Sequence changes in a minibinder directed at a bacterial peptidyl-prolyl cis-trans isomerase

A loop methionine, lying near a group of aromatic side chains, marked the site addressed on this bacterial peptidyl-prolyl cis-trans isomerase. The binder was a 90-residue helical minibinder. All structures and effects described here came from calculation, and none was measured in the laboratory.

Target sequence: MSTDNVDELQVIDHTQGEGDEAVSGKSIVVHYSGWLYDEVGTDNKGSKFDSSLDRNDPFSFVLGAGMVIKGWDQGFAGMKVGGKRTLIIPADMGYGAAGAGGVIPPNATLVFEVELLEVRG

Starting binder sequence: EVIKKLKELLEEMKIVLALVEQLDDDDDELIEILIKYFKHLFKEAQKEAIEAVEDGEKDSEIFELFRELHILRRIFESSVKKKIKRRKSQ

Predicted structure:
Amino acid sequence: MSTDNVDELQVIDHTQGEGDEAVSGKSIVVHYSGWLYDEVGTDNKGSKFDSSLDRNDPFSFVLGAGMVIKGWDQGFAGMKVGGKRTLIIPADMGYGAAGAGGVIPPNATLVFEVELLEVRG
Amino acid sequence: EVIKKLKELLEEMKIVLALVEQLDDDDDELIEILIKYFKHLFKEAQKEAIEAVEDGEKDSEIFELFRELHILRRIFESSVKKKIKRRKSQ
């Protein structure tokens, strides 16, 4: 069981975008970096487990469709192109008790820094 | 159809992962070929899933397969990193 105090999605806006708005049903293109949550880490960041920036390969998905974890479907909604957010995602909106194949442990709270690059369609 | 195609691509990716894990750390040429092939399979699967959902497909199995696709990529990248590190530290 996670011992952190994160019970719900936290959305922290850093930059307001000026472009098209991410709305449910639209395909979006993003950059992201993800860390395991660490209560005592700098900016609550523990181990980094993934980054589209490290691959130089923006990630695409259909927002609100259930293609990604629930924290993302809710956390990207309303962003405008050029916007940047931190998403702190409790396990039940992430990978839950199952985790992800030894990369993300069971019941992990996640921290993502995200940027909206494009809204398609 | 899309679900069958995604399952086939995912199964092939799992086979590629198993092959990389079984190879000697110094089989560089074959490891690189498998990395390229894995990336190709990943991009094809991603494209198929996104296009299906953009076309209005609502079957939740596609969403589950898409999430599995990204988990499998993360596992593959971790396995490759470990193999490269082991070779360099010897």

In the starting model, the binder's second helix lay along target Ser27, Asp57, Ser60 and Val62. Its third helix ran from the loop bearing target Met67, past target Phe59, to target Phe49, Asp50 and Arg55. Each trial was compared with the parent sequence, meaning the best design up to that point. Residues belong to the binder unless assigned to the target.

Trial 1. Gln46→Glu/Phe63→Pro altered both helices. Gln46 had only grazed target Phe59 and Ser60, while Phe63 had rested on target Ala65, Gly66 and Met67. The pair was predicted to stabilize the complex greatly and became the parent sequence. Glu46 remained marginal to the interface, Pro63 covered the same loop residues, and Arg73 gained a hydrogen bond to target Tyr32 and a salt bridge to target Asp50. A compact residue at 63 may have let the third helix settle more closely, but the credit could not be assigned to either change.

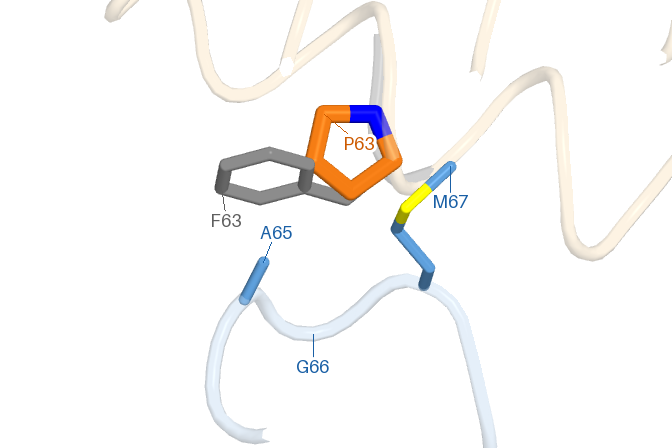
Phe63→Pro beside target Ala65, Gly66 and Met67, with the old side chain in gray, the new one in orange and target residues in blue. Dashes in these pictures mark polar contacts in a single prediction; the text follows the consensus of the predictions, so the two can differ.

Trial 2. Glu54→Met replaced a second-helix residue that had been hydrogen-bonded to target Ser27. Predicted binding was essentially unchanged, and the parent sequence was retained. Met54 lay against target Val62 and Gly121. Elsewhere, Phe42, Lys43 and Glu46 gained contacts along target residues 58 to 60, while the Arg73 salt bridge to target Asp50 and some nonpolar contacts of Val53 and Phe66 lapsed. These gains and losses may have offset one another.

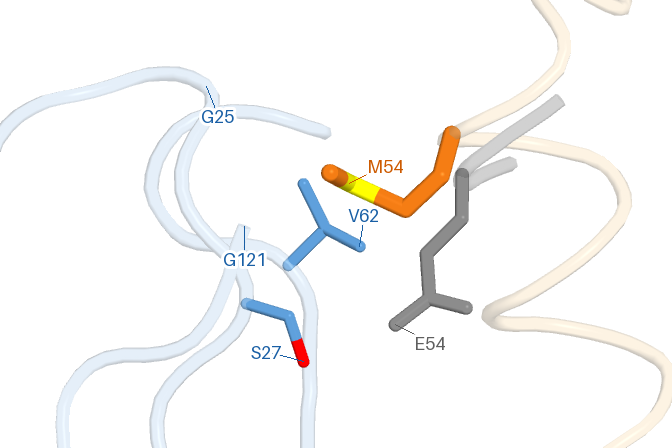
Glu54→Met with target Ser27, Val62 and Gly121.

Trial 3. Ala49→Pro concerned a second-helix position that made only glancing contact with target Met67. The variant was expected to bind about as well as the parent sequence and was not adopted. Pro49 was equally peripheral, and Glu46 came near the like charge of target Asp57. Proline usually strains the middle of a helix, but no net cost appeared here.

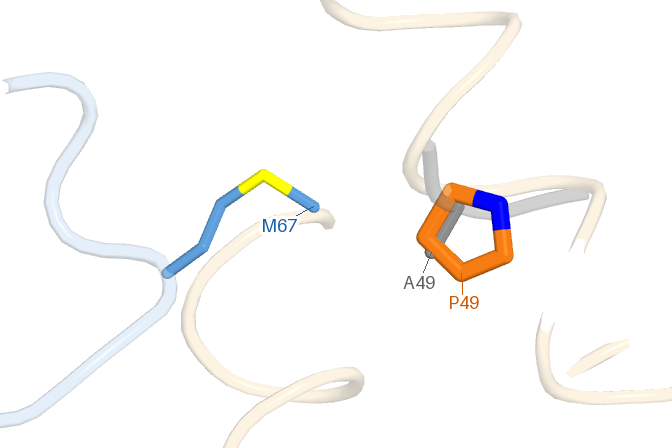
Ala49→Pro near target Met67.

Trial 4. Pro63→Ala removed the ring that sat against target Ala65, Gly66 and Met67. The change was predicted to leave the stability of the complex about the same, so Pro63 stayed. Ala63 still reached target Gly66 and Met67. The gain in trial 1 therefore probably owed little to proline specifically, and more to the removal of phenylalanine, the arrival of Glu46, or both.

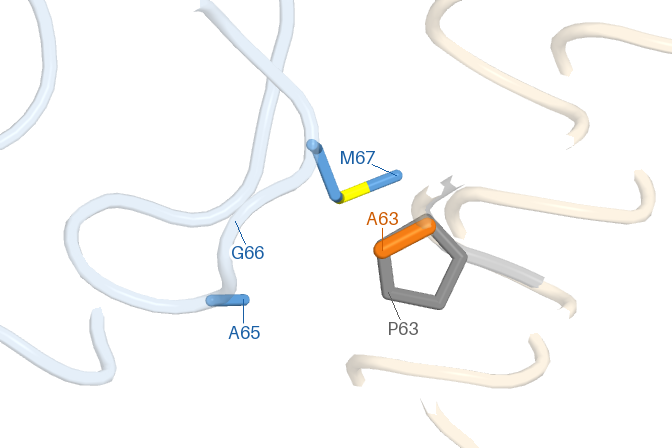
Pro63→Ala against target Ala65, Gly66 and Met67.

Trial 5. Ala49→Leu/Pro63→Tyr enlarged two residues, the first at the fringe of target Met67 and the second on the loop from target Ala65 to Met67. The result was a far poorer predicted binder and was set aside. Leu49 made no consistent contact with the target, Tyr63 touched the same loop residues as proline, and Arg74 lost target Val103. Crowding by an aromatic ring at 63 would agree with trials 1 and 4, although Leu49 could also have been responsible.

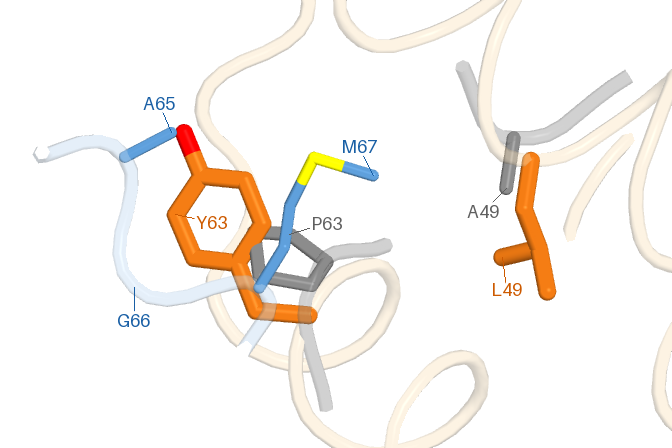
Ala49→Leu/Pro63→Tyr with target Ala65, Gly66 and Met67.

Trial 6. Arg67→Tyr changed a third-helix residue that had donated a hydrogen bond to the backbone of target Gly66 and leaned on target Met67 and Val68. It was predicted to destabilize the complex severely and was not kept. The binder was modelled in a different orientation, with Tyr67 hydrogen-bonded to target Asp50 and touching target Tyr95. Arginine can lay its flexible chain over nonpolar groups while its tip reaches a backbone carbonyl, and a rigid ring probably could not do both.

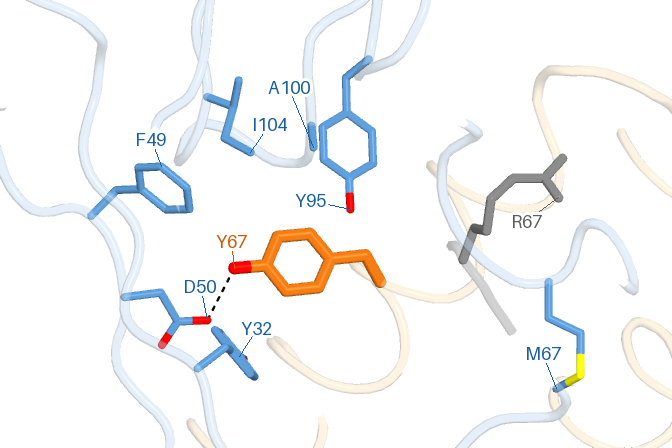
Arg67→Tyr with target Asp50, Met67 and Tyr95.

Trial 7. Glu54→Tyr put an aromatic ring in place of the carboxylate bonded to target Ser27. This variant was expected to be a weaker binder, and Glu54 was retained. Tyr54 touched target Ser27 without hydrogen-bonding to it. Because methionine had also given up that bond at no net cost, the likelier problem was a stiff ring that found no compensating fit.

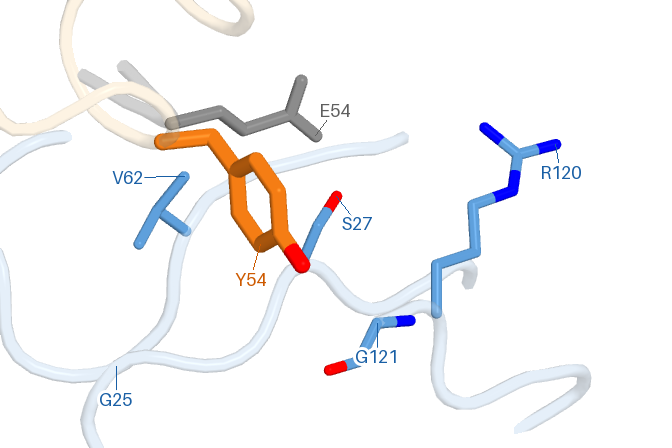
Glu54→Tyr with target Ser27, Val62 and Gly121.

Trial 8. Arg67→Phe placed a wholly nonpolar ring where arginine had engaged target Gly66, Met67 and Val68. A much weaker binder was expected, and the parent sequence stood. No reliable bound arrangement was obtained, so the new contacts could not be described. Together with trial 6, this suggested that arginine's reach and backbone hydrogen bond helped to position the third helix.

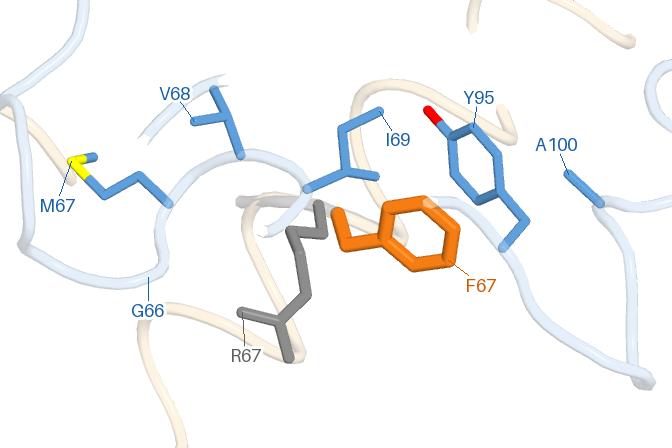
Arg67→Phe, laid onto the parent sequence's pose, with target Gly66, Met67 and Val68.

Trial 9. Phe66→Leu shortened a third-helix side chain that had nestled among target Phe59, Phe61 and Met67. The change was predicted to destabilize the complex greatly and was dropped. The variant could not be placed on the target with confidence. Leucine is also hydrophobic, so the broad, flat shape of the ring presumably mattered on this patch of aromatic and methionine side chains.

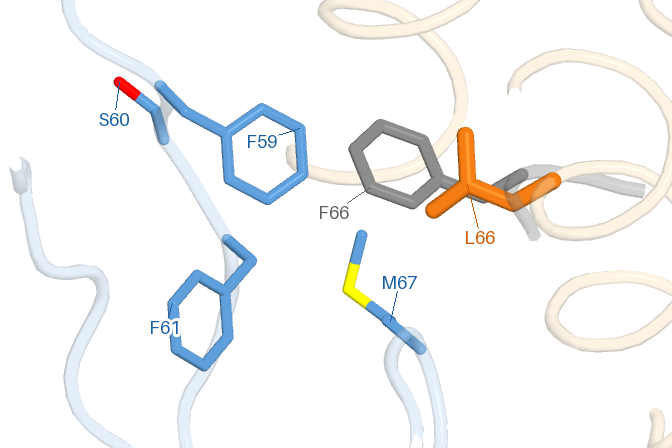
Phe66→Leu with target Phe59, Phe61 and Met67.

Trial 10. Phe66→Val/Arg73→Lys combined two third-helix changes. Phe66 had contacted target Phe59, Phe61 and Met67, while Arg73 had bonded to target Tyr32 and Asp50 and lain against the like-charged target Arg55. The double variant was a far poorer predicted binder and was discarded. Its placement was too uncertain for contacts to be read. Valine is small and a poor helix former, but its effect could not be separated from that of the lysine.

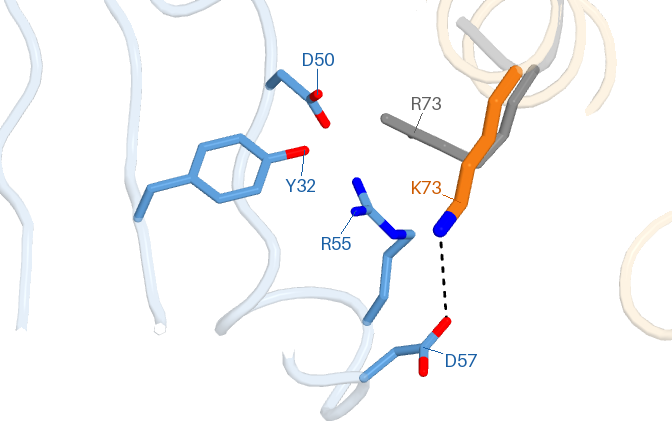
Arg73→Lys with target Tyr32, Asp50, Arg55 and Asp57.

Trial 11. Val53→Leu lengthened a second-helix side chain that had touched target Val62 and Met67. It was predicted to destabilize the complex, and valine was kept. Leu53 retained target Met67 but lost target Val62. The shorter side chain, branched near the backbone, apparently fitted better beside the target's valine.

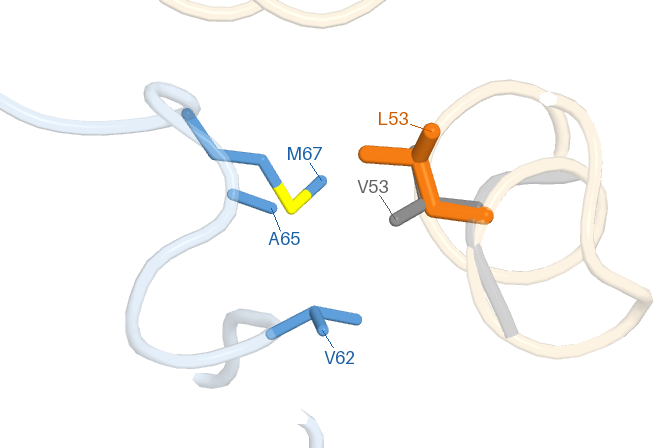
Val53→Leu with target Val62, Ala65 and Met67.

Trial 12. Arg73→Lys, now alone, conserved the charge of the residue that met target Tyr32, Asp50 and Arg55. The variant was expected to be a much weaker binder and was not carried forward. Lys73 exchanged those contacts for a salt bridge to target Asp57. Arg74 lost its hydrogen bond to target Tyr95 and its contact with target Val103, and drew near the positive charge of target Arg55. Charge alone thus seemed insufficient at 73, where arginine's flat guanidinium group could both donate several hydrogen bonds and lie against another arginine.

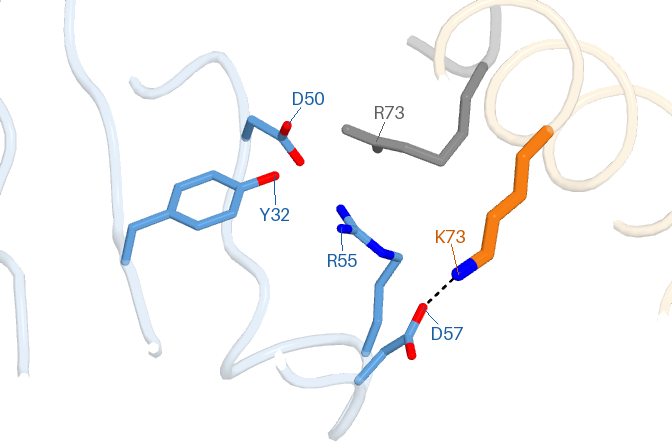
Arg73→Lys with target Tyr32, Asp50, Arg55 and Asp57.

Trial 13. Glu54→Asp removed one methylene from the hydrogen-bond partner of target Ser27. This gave a poorer predicted binder, and the parent sequence remained. Asp54 merely brushed target Ser27 and Val62. Taken with the methionine and tyrosine variants, the result suggested that this position needed length and flexibility more than negative charge.

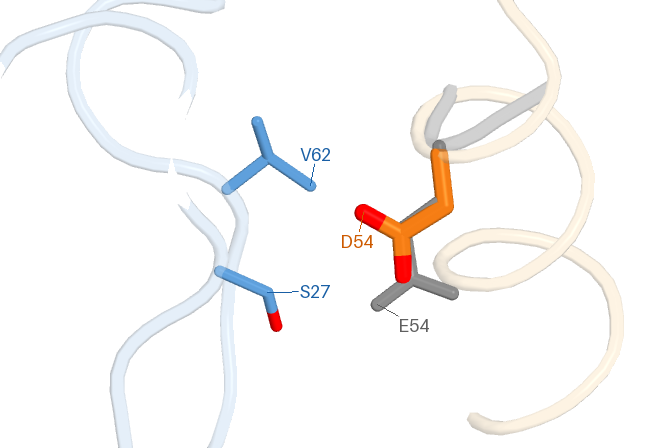
Glu54→Asp with target Ser27 and Val62.

Trial 14. Phe66→Gln/Arg74→Ile made one third-helix position polar and another nonpolar. Phe66 had lain on target Phe59, Phe61 and Met67. Arg74 had touched target Phe49 and Val103, with a salt bridge to target Asp50 and a hydrogen bond to target Tyr95. Predicted stability was about the same, and the pair was not adopted. Gln66 kept only target Met67, whereas Ile74 still lay against target Phe49, Asp50 and Val103. Lys39, Phe42 and Lys43 gained contacts along target residues 57 to 59, while Val53, Glu54 and Arg73 lost some of theirs. A benefit at 74 may have masked a cost at 66, though neither change was tested alone.

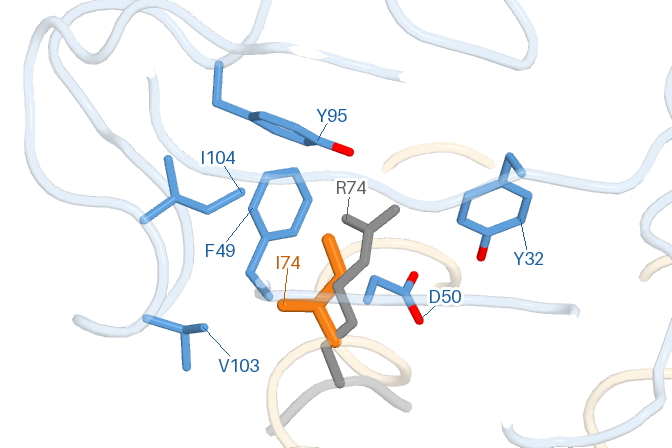
Arg74→Ile with target Phe49, Asp50, Tyr95 and Val103.

Trial 15. Phe66→Met substituted a flexible chain for the ring among target Phe59, Phe61 and Met67. The variant was expected to be a weaker binder, and Phe66 stayed. Met66 reached only target Met67. Lys39, Phe42 and Lys43 made the same gains as in trial 14, but Glu54, Arg73 and Arg74 lost contacts. The unbranched methionine and glutamine may have been easier to accommodate than leucine or valine, yet neither replaced the ring's contact with the target's phenylalanines.

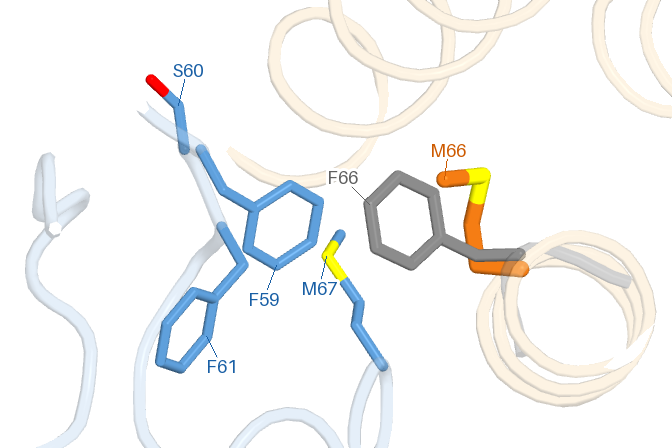
Phe66→Met with target Phe59, Phe61 and Met67.

Trial 16. Arg74→Leu removed the charge from the residue that met target Phe49, Asp50, Tyr95 and Val103. The change was predicted to stabilize the complex and entered the parent sequence. Leu74 lay against target Phe49 and Asp50 without polar bonds. Val53 lost target Met67, Phe66 lost target Phe61, and Arg73 lost its salt bridge to target Asp50. Lys39, Phe42 and Lys43 gained contacts, but these had also appeared in trial 15 and did not explain the gain by themselves. Burying a charge in this largely nonpolar region may have cost more than arginine's bonds repaid, which would also fit the tolerance of isoleucine.

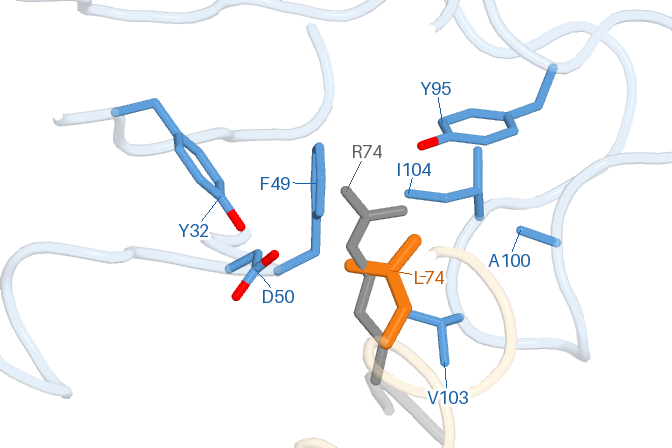
Arg74→Leu with target Phe49, Asp50, Tyr95 and Val103.

Trial 17. His70→Phe exchanged one ring for another at a third-helix position touching target Phe59. The variant was a better predicted binder and became the parent sequence. Phe70 contacted target Tyr32 as well as target Phe59, and Glu77 formed a salt bridge with target Arg55, as it had in the starting model. The larger, nonpolar ring probably suited these aromatic surroundings better than the polar imidazole.

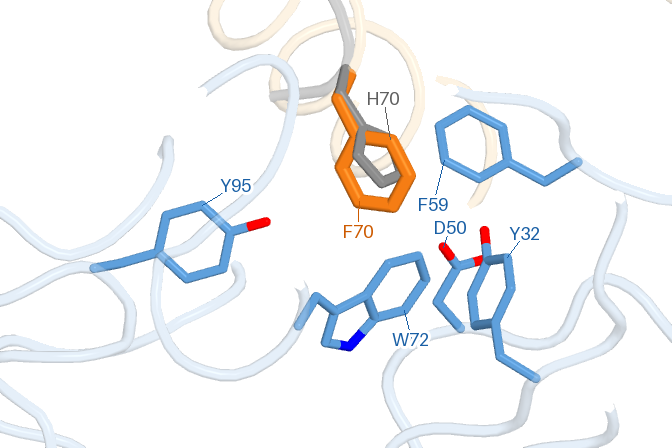
His70→Phe with target Tyr32, Phe59 and Trp72.

The best design overall carried Gln46→Glu/Phe63→Pro/His70→Phe/Arg74→Leu. It was expected to be a far stronger binder than the starting design, and its interface was modelled with confidence.

Final binder sequence: EVIKKLKELLEEMKIVLALVEQLDDDDDELIEILIKYFKHLFKEAEKEAIEAVEDGEKDSEIPELFRELFILRLIFESSVKKKIKRRKSQ

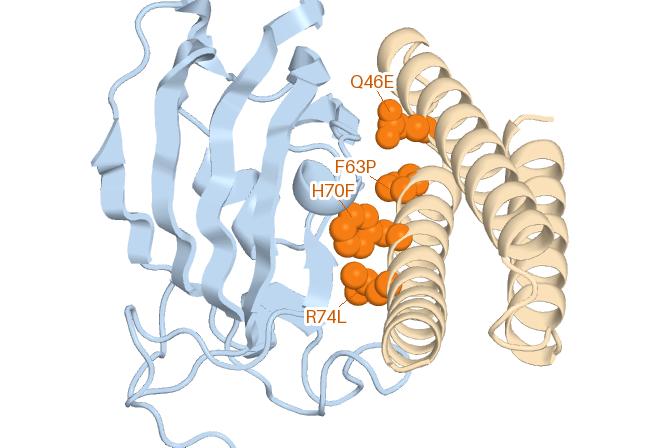
The whole final complex, with the target in pale blue, the binder in pale orange and the side chains that differ from the start as orange spheres.

The predictions favored a third helix with a nonpolar core flanked by arginines. The core comprised Phe66 against target Phe59 and Met67, Phe70 against target Tyr32 and Phe59, and Leu74 against target Phe49. Arg67 bonded to the backbone of target Gly66, and Arg73 bonded to target Tyr32 and, in the final model, target Asp57. Salt bridges to target Asp50 appeared dispensable. A small residue, proline or alanine, sufficed at 63. On the second helix, the predictions favored valine at 53 against target Val62 and a long, flexible glutamate or methionine at 54, with Lys43 and Glu46 bonding to the target backbone in the final model.

The predictions disfavored aromatic rings at 54 and 67, aspartate at 54, leucine at 53, lysine at 73, and leucine or methionine at 66. A large ring at 63 was also suspect, although that evidence came only from paired changes.